# A minibinder against an exposed strand and its neighbouring helices

This site on a putative pterin-4-alpha-carbinolamine dehydratase posed a problem of mixed chemistry. An N-terminal strand offered backbone groups for hydrogen bonding, and beside it lay a hydrophobic patch bordered by acidic side chains. A binder had to cover the nonpolar surface without leaving those polar groups cut off from water and short of partners.

The target sequence was: MSTLTVDELVRKKCSPCEGGIPPVPADEARALLTHIEGWKLADDGTRIKRSWTAKNFMAAIDFFNKVAELAEQDGHHPDLHLEGYRNVSIELWTHAIGGLSENDFILAAKINQLPIKIKK

The starting minibinder, 73 residues long, was: SKKLEREKERLFRRYKKIFKKKFAKEGAVVFLTPYERVWVLAKDKKDEKRIQKEVRRYLRRLKRELERIRRRQ

Predicted starting complex, target first:
Amino acid sequence: MSTLTVDELVRKKCSPCEGGIPPVPADEARALLTHIEGWKLADDGTRIKRSWTAKNFMAAIDFFNKVAELAEQDGHHPDLHLEGYRNVSIELWTHAIGGLSENDFILAAKINQLPIKIKK
Amino acid sequence: SKKLEREKERLFRRYKKIFKKKFAKEGAVVFLTPYERVWVLAKDKKDEKRIQKEVRRYLRRLKRELERIRRRQ
């Protein structure tokens, strides 16, 4: 049994998640999010979400392309939302278990390292 | 088996309580996953290294208890 630190978490690839394992409970998810900036737990405890206001439409699209590349590399894909041409949000959850897995927090931490041009 | 899963869940719940009680006031999170991986998230690297050492001591005991549970099958 091994330990992972924050620095190791952002270098870890997502692993396939099989159904039948329990989702991360809401209280544990909230605790993890105290170390993963900007992400909030949904009211039903099954998703985590972060929002940004991009500088403009192309900044939002550029950010999504970077997120897409990361998602393809790790084999774990977030929900991407773009509304009002520059209002970006990303939701993470694991459909195989109908809730949150380790992968959702791994990807959230990695997404936080990606550049996005923000409206000032 | 269902009995084995319940014993593992009870054991993990006990260690989750221990970790929460011991480290939460420092703003640290010790997350025990269903895949028997443990995450140590702390404010800075000095605290992280110290907490990792403490957690490893508990994990050696947890590993022995898991092995004991598995052998009863």

The binder met the target with a two-stranded hairpin flanked by two helices. Its second strand paired with the backbone of target Ser2 and Leu4, while its first lay against the target helix carrying Glu28, Leu32 and His35. All structures and changes in binding described here were computed from predicted interfaces, and none was measured. Each design was made from the best one so far, called the parent, and compared with it.

## The second strand and its surroundings

The first design carried A42L and ranked far lower than the parent. Binder Ala42 sat in the loop after the second strand, where it only grazed target His35. With leucine there, the binder could not be placed reliably on the target. The larger side chain may have lacked room, although so light an original contact offered little explanation.

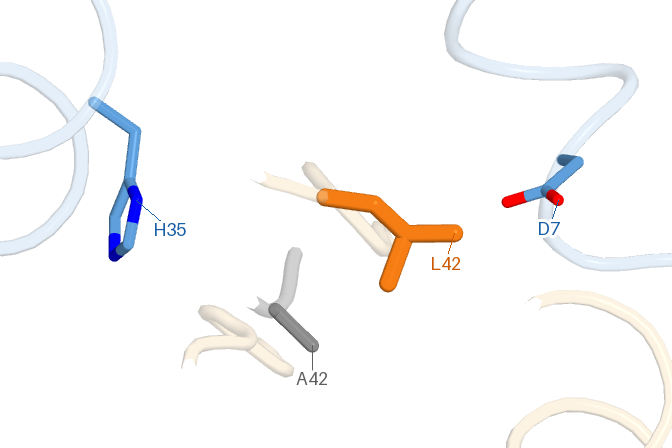
A42L is shown near target Asp7 and His35, with the old side chain gray, the new one orange and target residues blue. In every panel, a dashed line is a polar contact in that particular model; only those that persist from model to model count as bonds in the text.

E36G was predicted to bind much more weakly. Binder Glu36, at the beginning of the second strand, had rested against target Met1, and the glycine version yielded no dependable complex. Glycine removes the side chain and frees the backbone, so the cost could have come from lost packing, a looser hairpin or both.

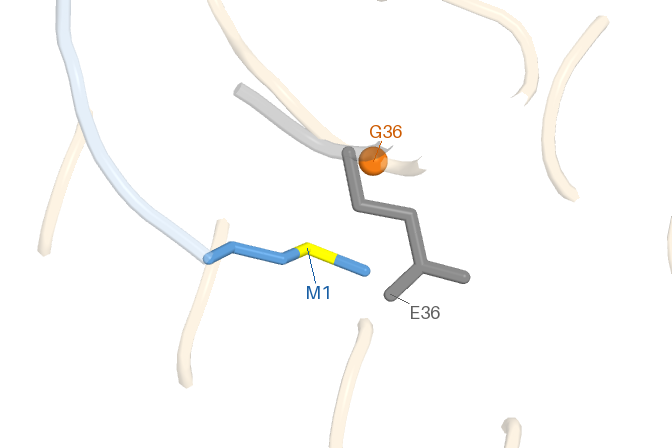
The E36G site is drawn with target Met1.

A design combining W39H, L41T and V55A underperformed badly in silico. Binder Trp39 had reached from the second strand into a pocket formed by target Leu4, Leu9, Leu32, Glu102, Phe105 and Ile106. Binder Leu41 had lain against target Val6, Leu32 and His35, while Val55, in the binder's second helix, just brushed target Thr3. No convincing arrangement emerged for the mutant. All three mutations removed nonpolar bulk, a plausible cause, but their shares could not be separated.

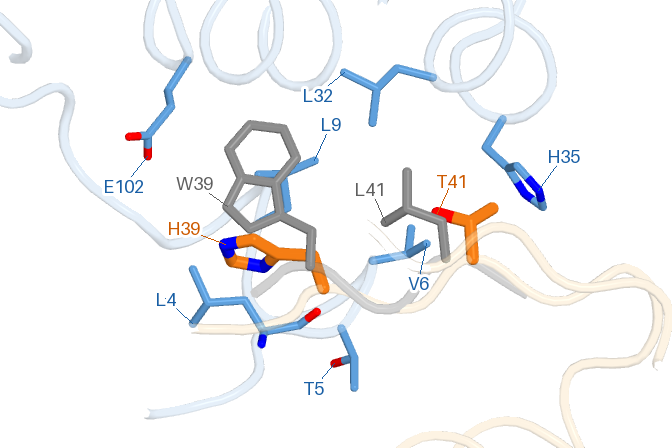
W39H and L41T are laid onto the parent's pose among target Leu4, Thr5, Val6, Leu9, Leu32, His35 and Glu102.

Together, F31Y, E36G and W39L ranked far below the parent. Phe31, on the binder's first strand, had covered target Val24, Glu28 and Leu32. This design added a hydroxyl to that ring, removed the side chain beside target Met1 and shrank the pocket residue, leaving the binding mode uncertain. E36G had already been very costly alone, so little could be learned about its companions.

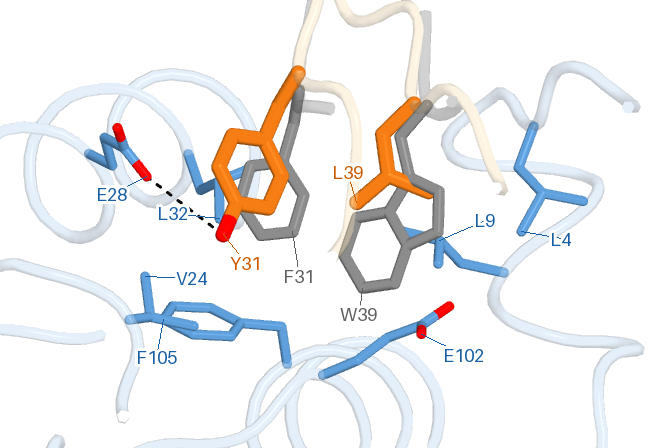
W39L and F31Y appear with target Leu4, Leu9, Val24, Glu28, Leu32, Glu102 and Phe105.

With L41A alone, the ranking was essentially unchanged. The alanine still touched target Val6 and His35, but lacked leucine's contact with target Leu32 and the backbone hydrogen bond to His35. Among other shifts, binder Val29 picked up target Leu32, while binder Lys16 lost its salt bridge to target Glu28. Repacking may have offset the missing bulk. The starting design remained the parent.

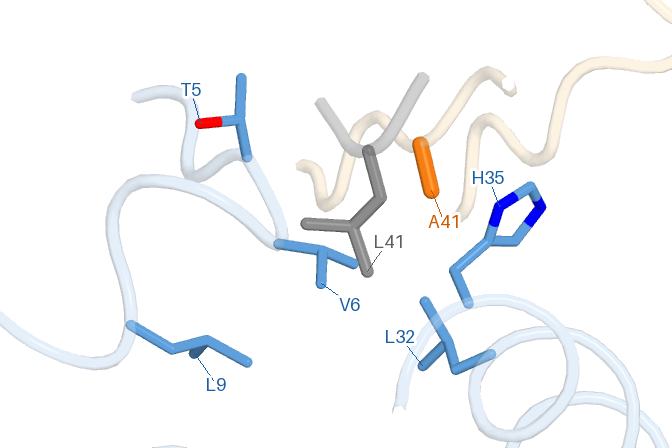
L41A is shown beside target Thr5, Val6, Leu9, Leu32 and His35.

R37T was predicted to bind more tightly. Arg37, on the binder's second strand, had formed a salt bridge with target Glu102, but had also held its positive charge close to target Lys12. Threonine gave up both interactions and settled against target Leu4. Elsewhere, binder Val29 gained contact with target Leu32, and binder Gln52 shifted its packing from target Thr5 to Thr3. Relief of repulsion, together with a beta-branched residue suited to a strand, probably outweighed the lost ion pair. This design became the parent.

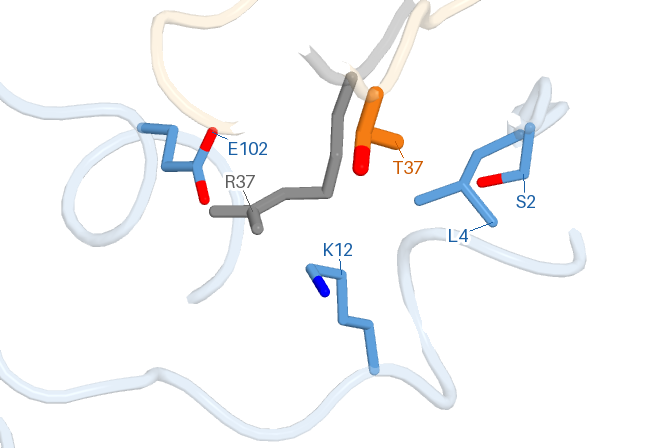
R37T is drawn with target Ser2, Leu4, Lys12 and Glu102.

## Across the face of the hairpin

The combination of F31Y, V40I and K45V underperformed the new parent in silico. Binder Tyr31 stayed against target Glu28 and Leu32 but lost Val24. Binder Ile40 behaved like the valine it replaced, touching target Thr3 and pairing with the backbone of Leu4. In the following binder loop, Val45 gave up lysine's salt bridge to target Asp7 and found no lasting partner. Target Leu32 also exchanged its contact with binder Val29 for one with Leu41. Either the altered ring or the lost charge could have contributed.

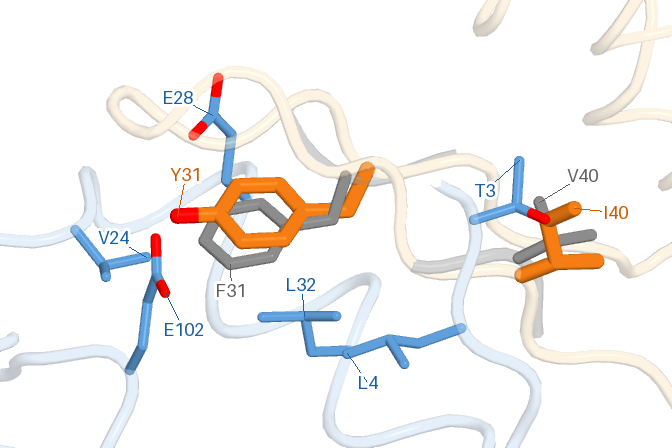
F31Y and V40I are seen with target Thr3, Leu4, Val24, Glu28, Leu32 and Glu102.

Predicted binding was far weaker with Y35M, W39L and V40F. Tyr35, in the binder's hairpin turn, had leaned on target Ile21 and Glu102. The design thus removed aromatic rings from both the turn and the pocket, while adding one where binder Val40 had met target Thr3. It had no trustworthy docked structure, and the loss could not be assigned to a single mutation.

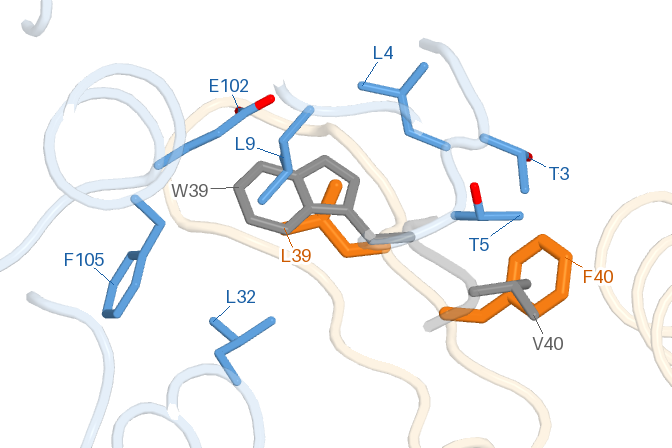
W39L and V40F are shown among target Thr3, Leu4, Thr5, Leu9, Leu32, Glu102 and Phe105.

The design bearing G27N, V29M and E36R ranked much lower. In the parent, the backbone of binder Gly27, in the loop before the first strand, had hydrogen bonded to target His35. Binder Val29 had fitted against target Ala31, Leu32 and His35, and binder Glu36 against target Met1. The mutant's position on the target was unresolved. Larger residues may have crowded the approach to the target helix, though the charge reversal at binder position 36 was another candidate.

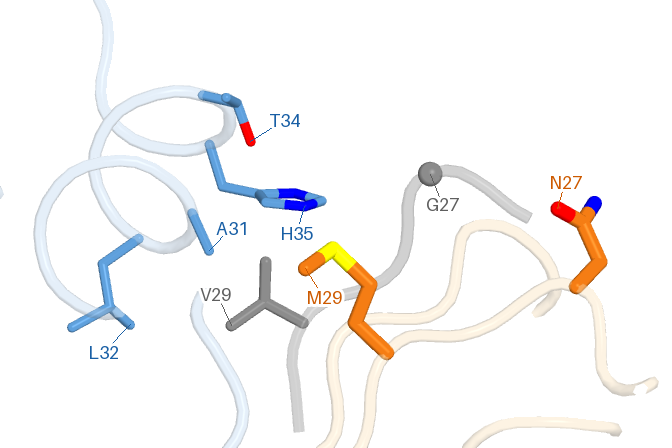
V29M and G27N appear beside target Ala31, Leu32, Thr34 and His35.

V29L, F31K and T37Y together underperformed by a wide margin in silico. Binder Val29 and Phe31 had shared the surface around target Leu32, and binder Thr37 had touched target Leu4. None of the replacements could be located with confidence. A lysine on largely nonpolar surface would be expected to pay for shedding water, and the other two mutations added bulk, so several causes were possible.

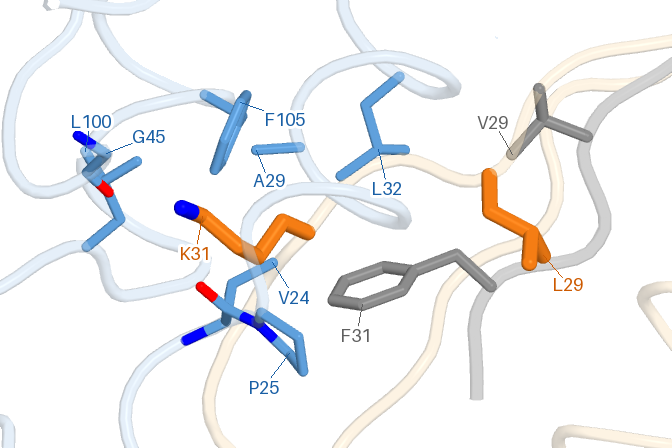
F31K and V29L are laid onto the parent's pose with target Val24, Pro25, Ala29, Leu32, Gly45, Leu100 and Phe105.

On its own, W39L was predicted to bind far more weakly. The binder's tryptophan had bridged target Leu4 and Leu9 near the N-terminus, Leu32 on one helix, and Glu102, Phe105 and Ile106 on another. Replacing it was enough to leave no well-defined complex. Leucine is also hydrophobic, so the pocket appeared to need the reach and broad, flat shape of the indole. That reading fitted the earlier combinations with histidine or leucine here.

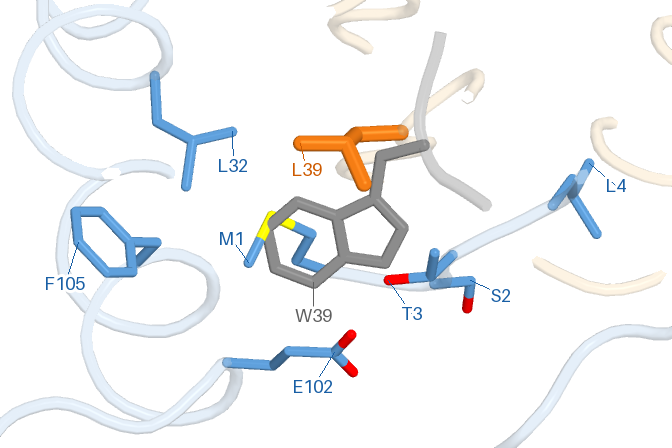
W39L is drawn with target Met1, Ser2, Thr3, Leu4, Leu32, Glu102 and Phe105.

F31Y by itself ranked lower than the parent. The binder's ring again kept target Glu28 and Leu32 while losing Val24, and binder Val29 again came away from target Leu32. Accommodating the hydroxyl probably shifted the ring and loosened packing along the first strand. This mutation could therefore have accounted for the decline seen when it accompanied V40I and K45V.

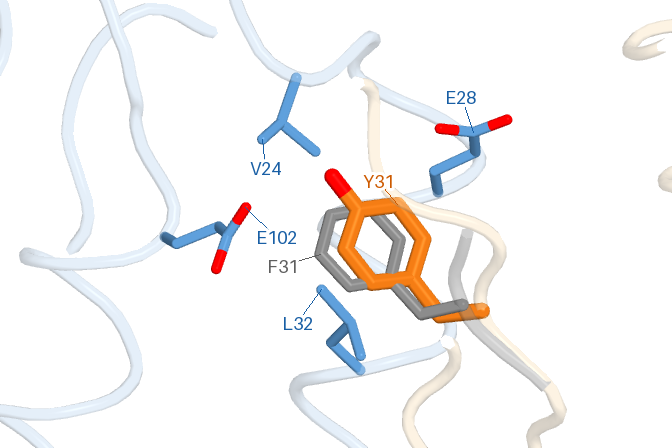
F31Y is shown against target Val24, Glu28, Leu32 and Glu102.

## The first helix and the end of the second strand

R10K performed about as well as the parent in silico. The position lay in the binder's first helix, and neither arginine nor lysine made a persistent contact with the target. A swap that preserved charge away from the interface presumably had little to disturb, and it was not carried forward.

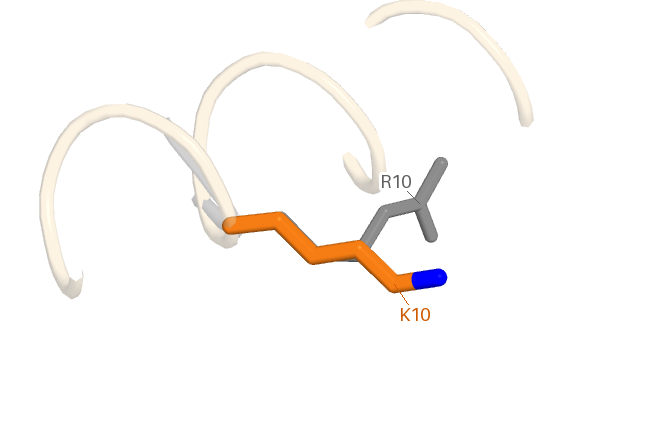
R10K is shown with no target residue near enough to draw.

L41A, now made in the Thr37 parent, was predicted to bind much more weakly. Binder Ala41 still touched target His35, but lost target Val6 and the backbone hydrogen bond to His35. Binder Gly27 also lost its bond to that histidine, binder Val29 left target Leu32, and binder Glu48 came near the like charge of target Asp7. New contacts with target Pro22 and Glu8 evidently did not compensate.

The same mutation had been neutral in the starting design, where alanine kept its hold on target Val6. Its cost therefore seemed to depend on how the rest of the interface settled, although the contacts did not reveal why binder position 37 should govern that.

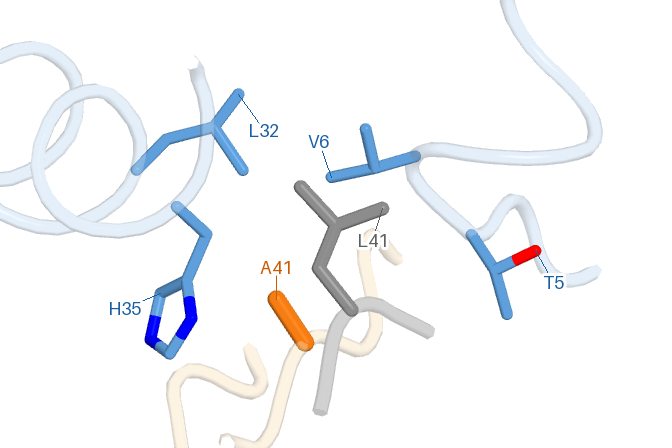
L41A appears with target Thr5, Val6, Leu32 and His35.

## The hairpin turn and the flanking segments

With Y35N, E36I and T37R, the design fell far down the ranking. These consecutive binder residues had contacted target Ile21 and Glu102, then Met1, then Leu4, and no reliable complex was obtained after their replacement. Restoring arginine may have revived the repulsion with target Lys12. The starting design had docked with that arginine, however, which suggested that the other mutations contributed.

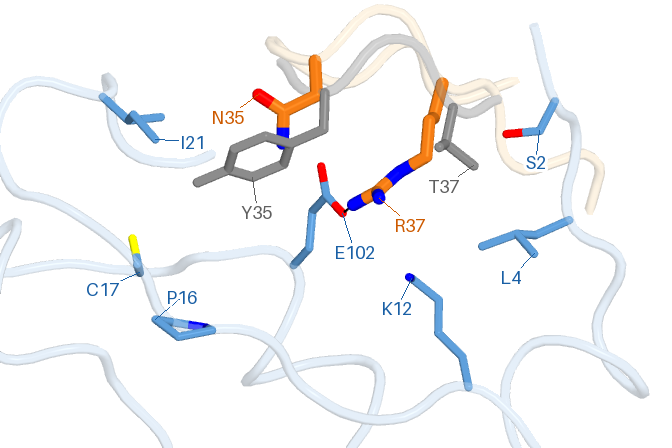
T37R and Y35N are drawn with target Ser2, Leu4, Lys12, Pro16, Cys17, Ile21 and Glu102.

A design with Y35Q, W39L and L62Y greatly underperformed in silico. Besides changing the turn and the pocket residue, it replaced Leu62, which had packed against target Met1 from the binder's second helix. The new contacts were too uncertain to interpret. Because W39L alone had caused a large loss, the result said little about glutamine or tyrosine at the other positions.

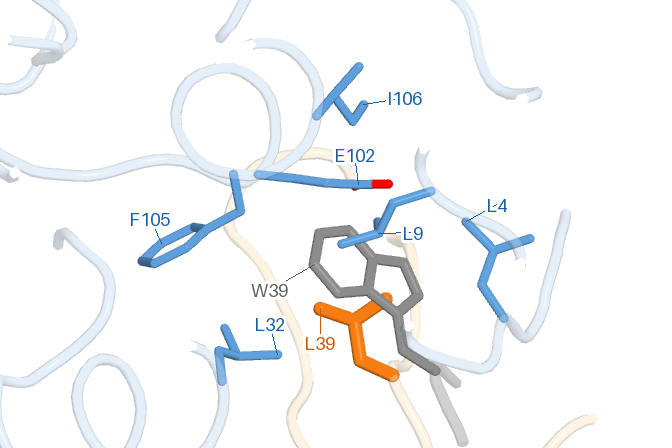
W39L is seen among target Leu4, Leu9, Leu32, Glu102, Phe105 and Ile106.

The combination of T33S, V40I and K45V outperformed the parent in silico. On the binder's first strand, Ser33 hydrogen bonded to target Glu102, which the parent's threonine had only rested against. Binder Ile40 preserved the contact with target Thr3 and the backbone pairing with Leu4. Binder Val45 merely skimmed target His35, but binder Lys43 took over the salt bridge to target Asp7 and also lay against Val6. Binder Arg56 replaced Gln52 as the hydrogen-bond partner of target Thr3.

V40I and K45V had earlier ranked lower in the company of F31Y, so the difference plausibly reflected keeping phenylalanine, adding serine or both. None of the three mutations was tested alone, and all were carried forward.

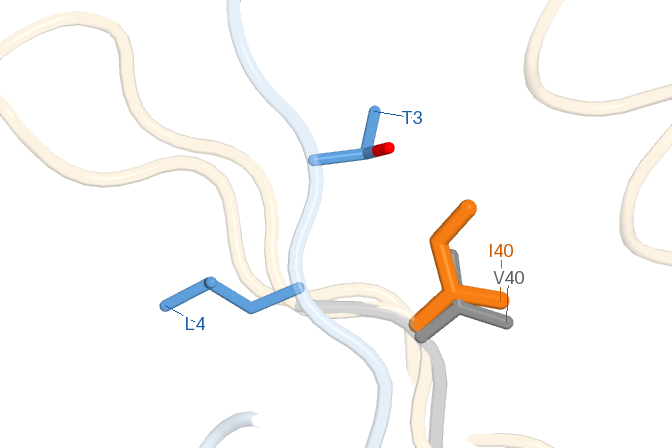
V40I is shown beside target Thr3 and Leu4.

## The interface as a whole

The best design overall combined T33S, R37T, V40I and K45V. It ranked far higher than the start, and its interface was predicted with confidence.

Its sequence was: SKKLEREKERLFRRYKKIFKKKFAKEGAVVFLSPYETVWILAKDVKDEKRIQKEVRRYLRRLKRELERIRRRQ

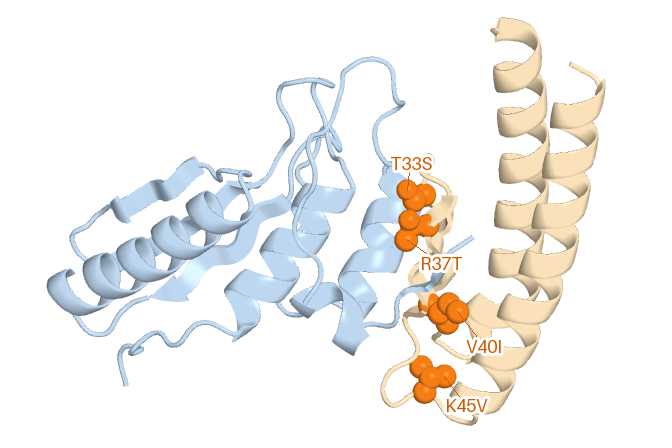
The whole final complex is shown with the target pale blue, the binder pale orange and the side chains that differ from the start as orange spheres.

The predictions favored a binder that paired with the target's N-terminal strand through the backbone at positions 38 and 40 and filled the adjacent pocket with Trp39. Around that anchor, they favored phenylalanine over tyrosine at binder position 31 and a small, neutral threonine over arginine at 37. Leucine was the safer choice at 41, since alanine was tolerated in only one background. The best design also met the target's acidic border with polar partners, binder Ser33 for target Glu102 and binder Lys43 for target Asp7.

The changes to avoid, by these predictions, were a smaller residue at binder position 39, a ring hydroxyl at 31, glycine at 36, leucine at 42 and probably positive charge beside target Lys12. Keeping binder Gly27, a compact Val29 and an aromatic Tyr35 was also consistent with the rankings, although those positions were only ever changed alongside others.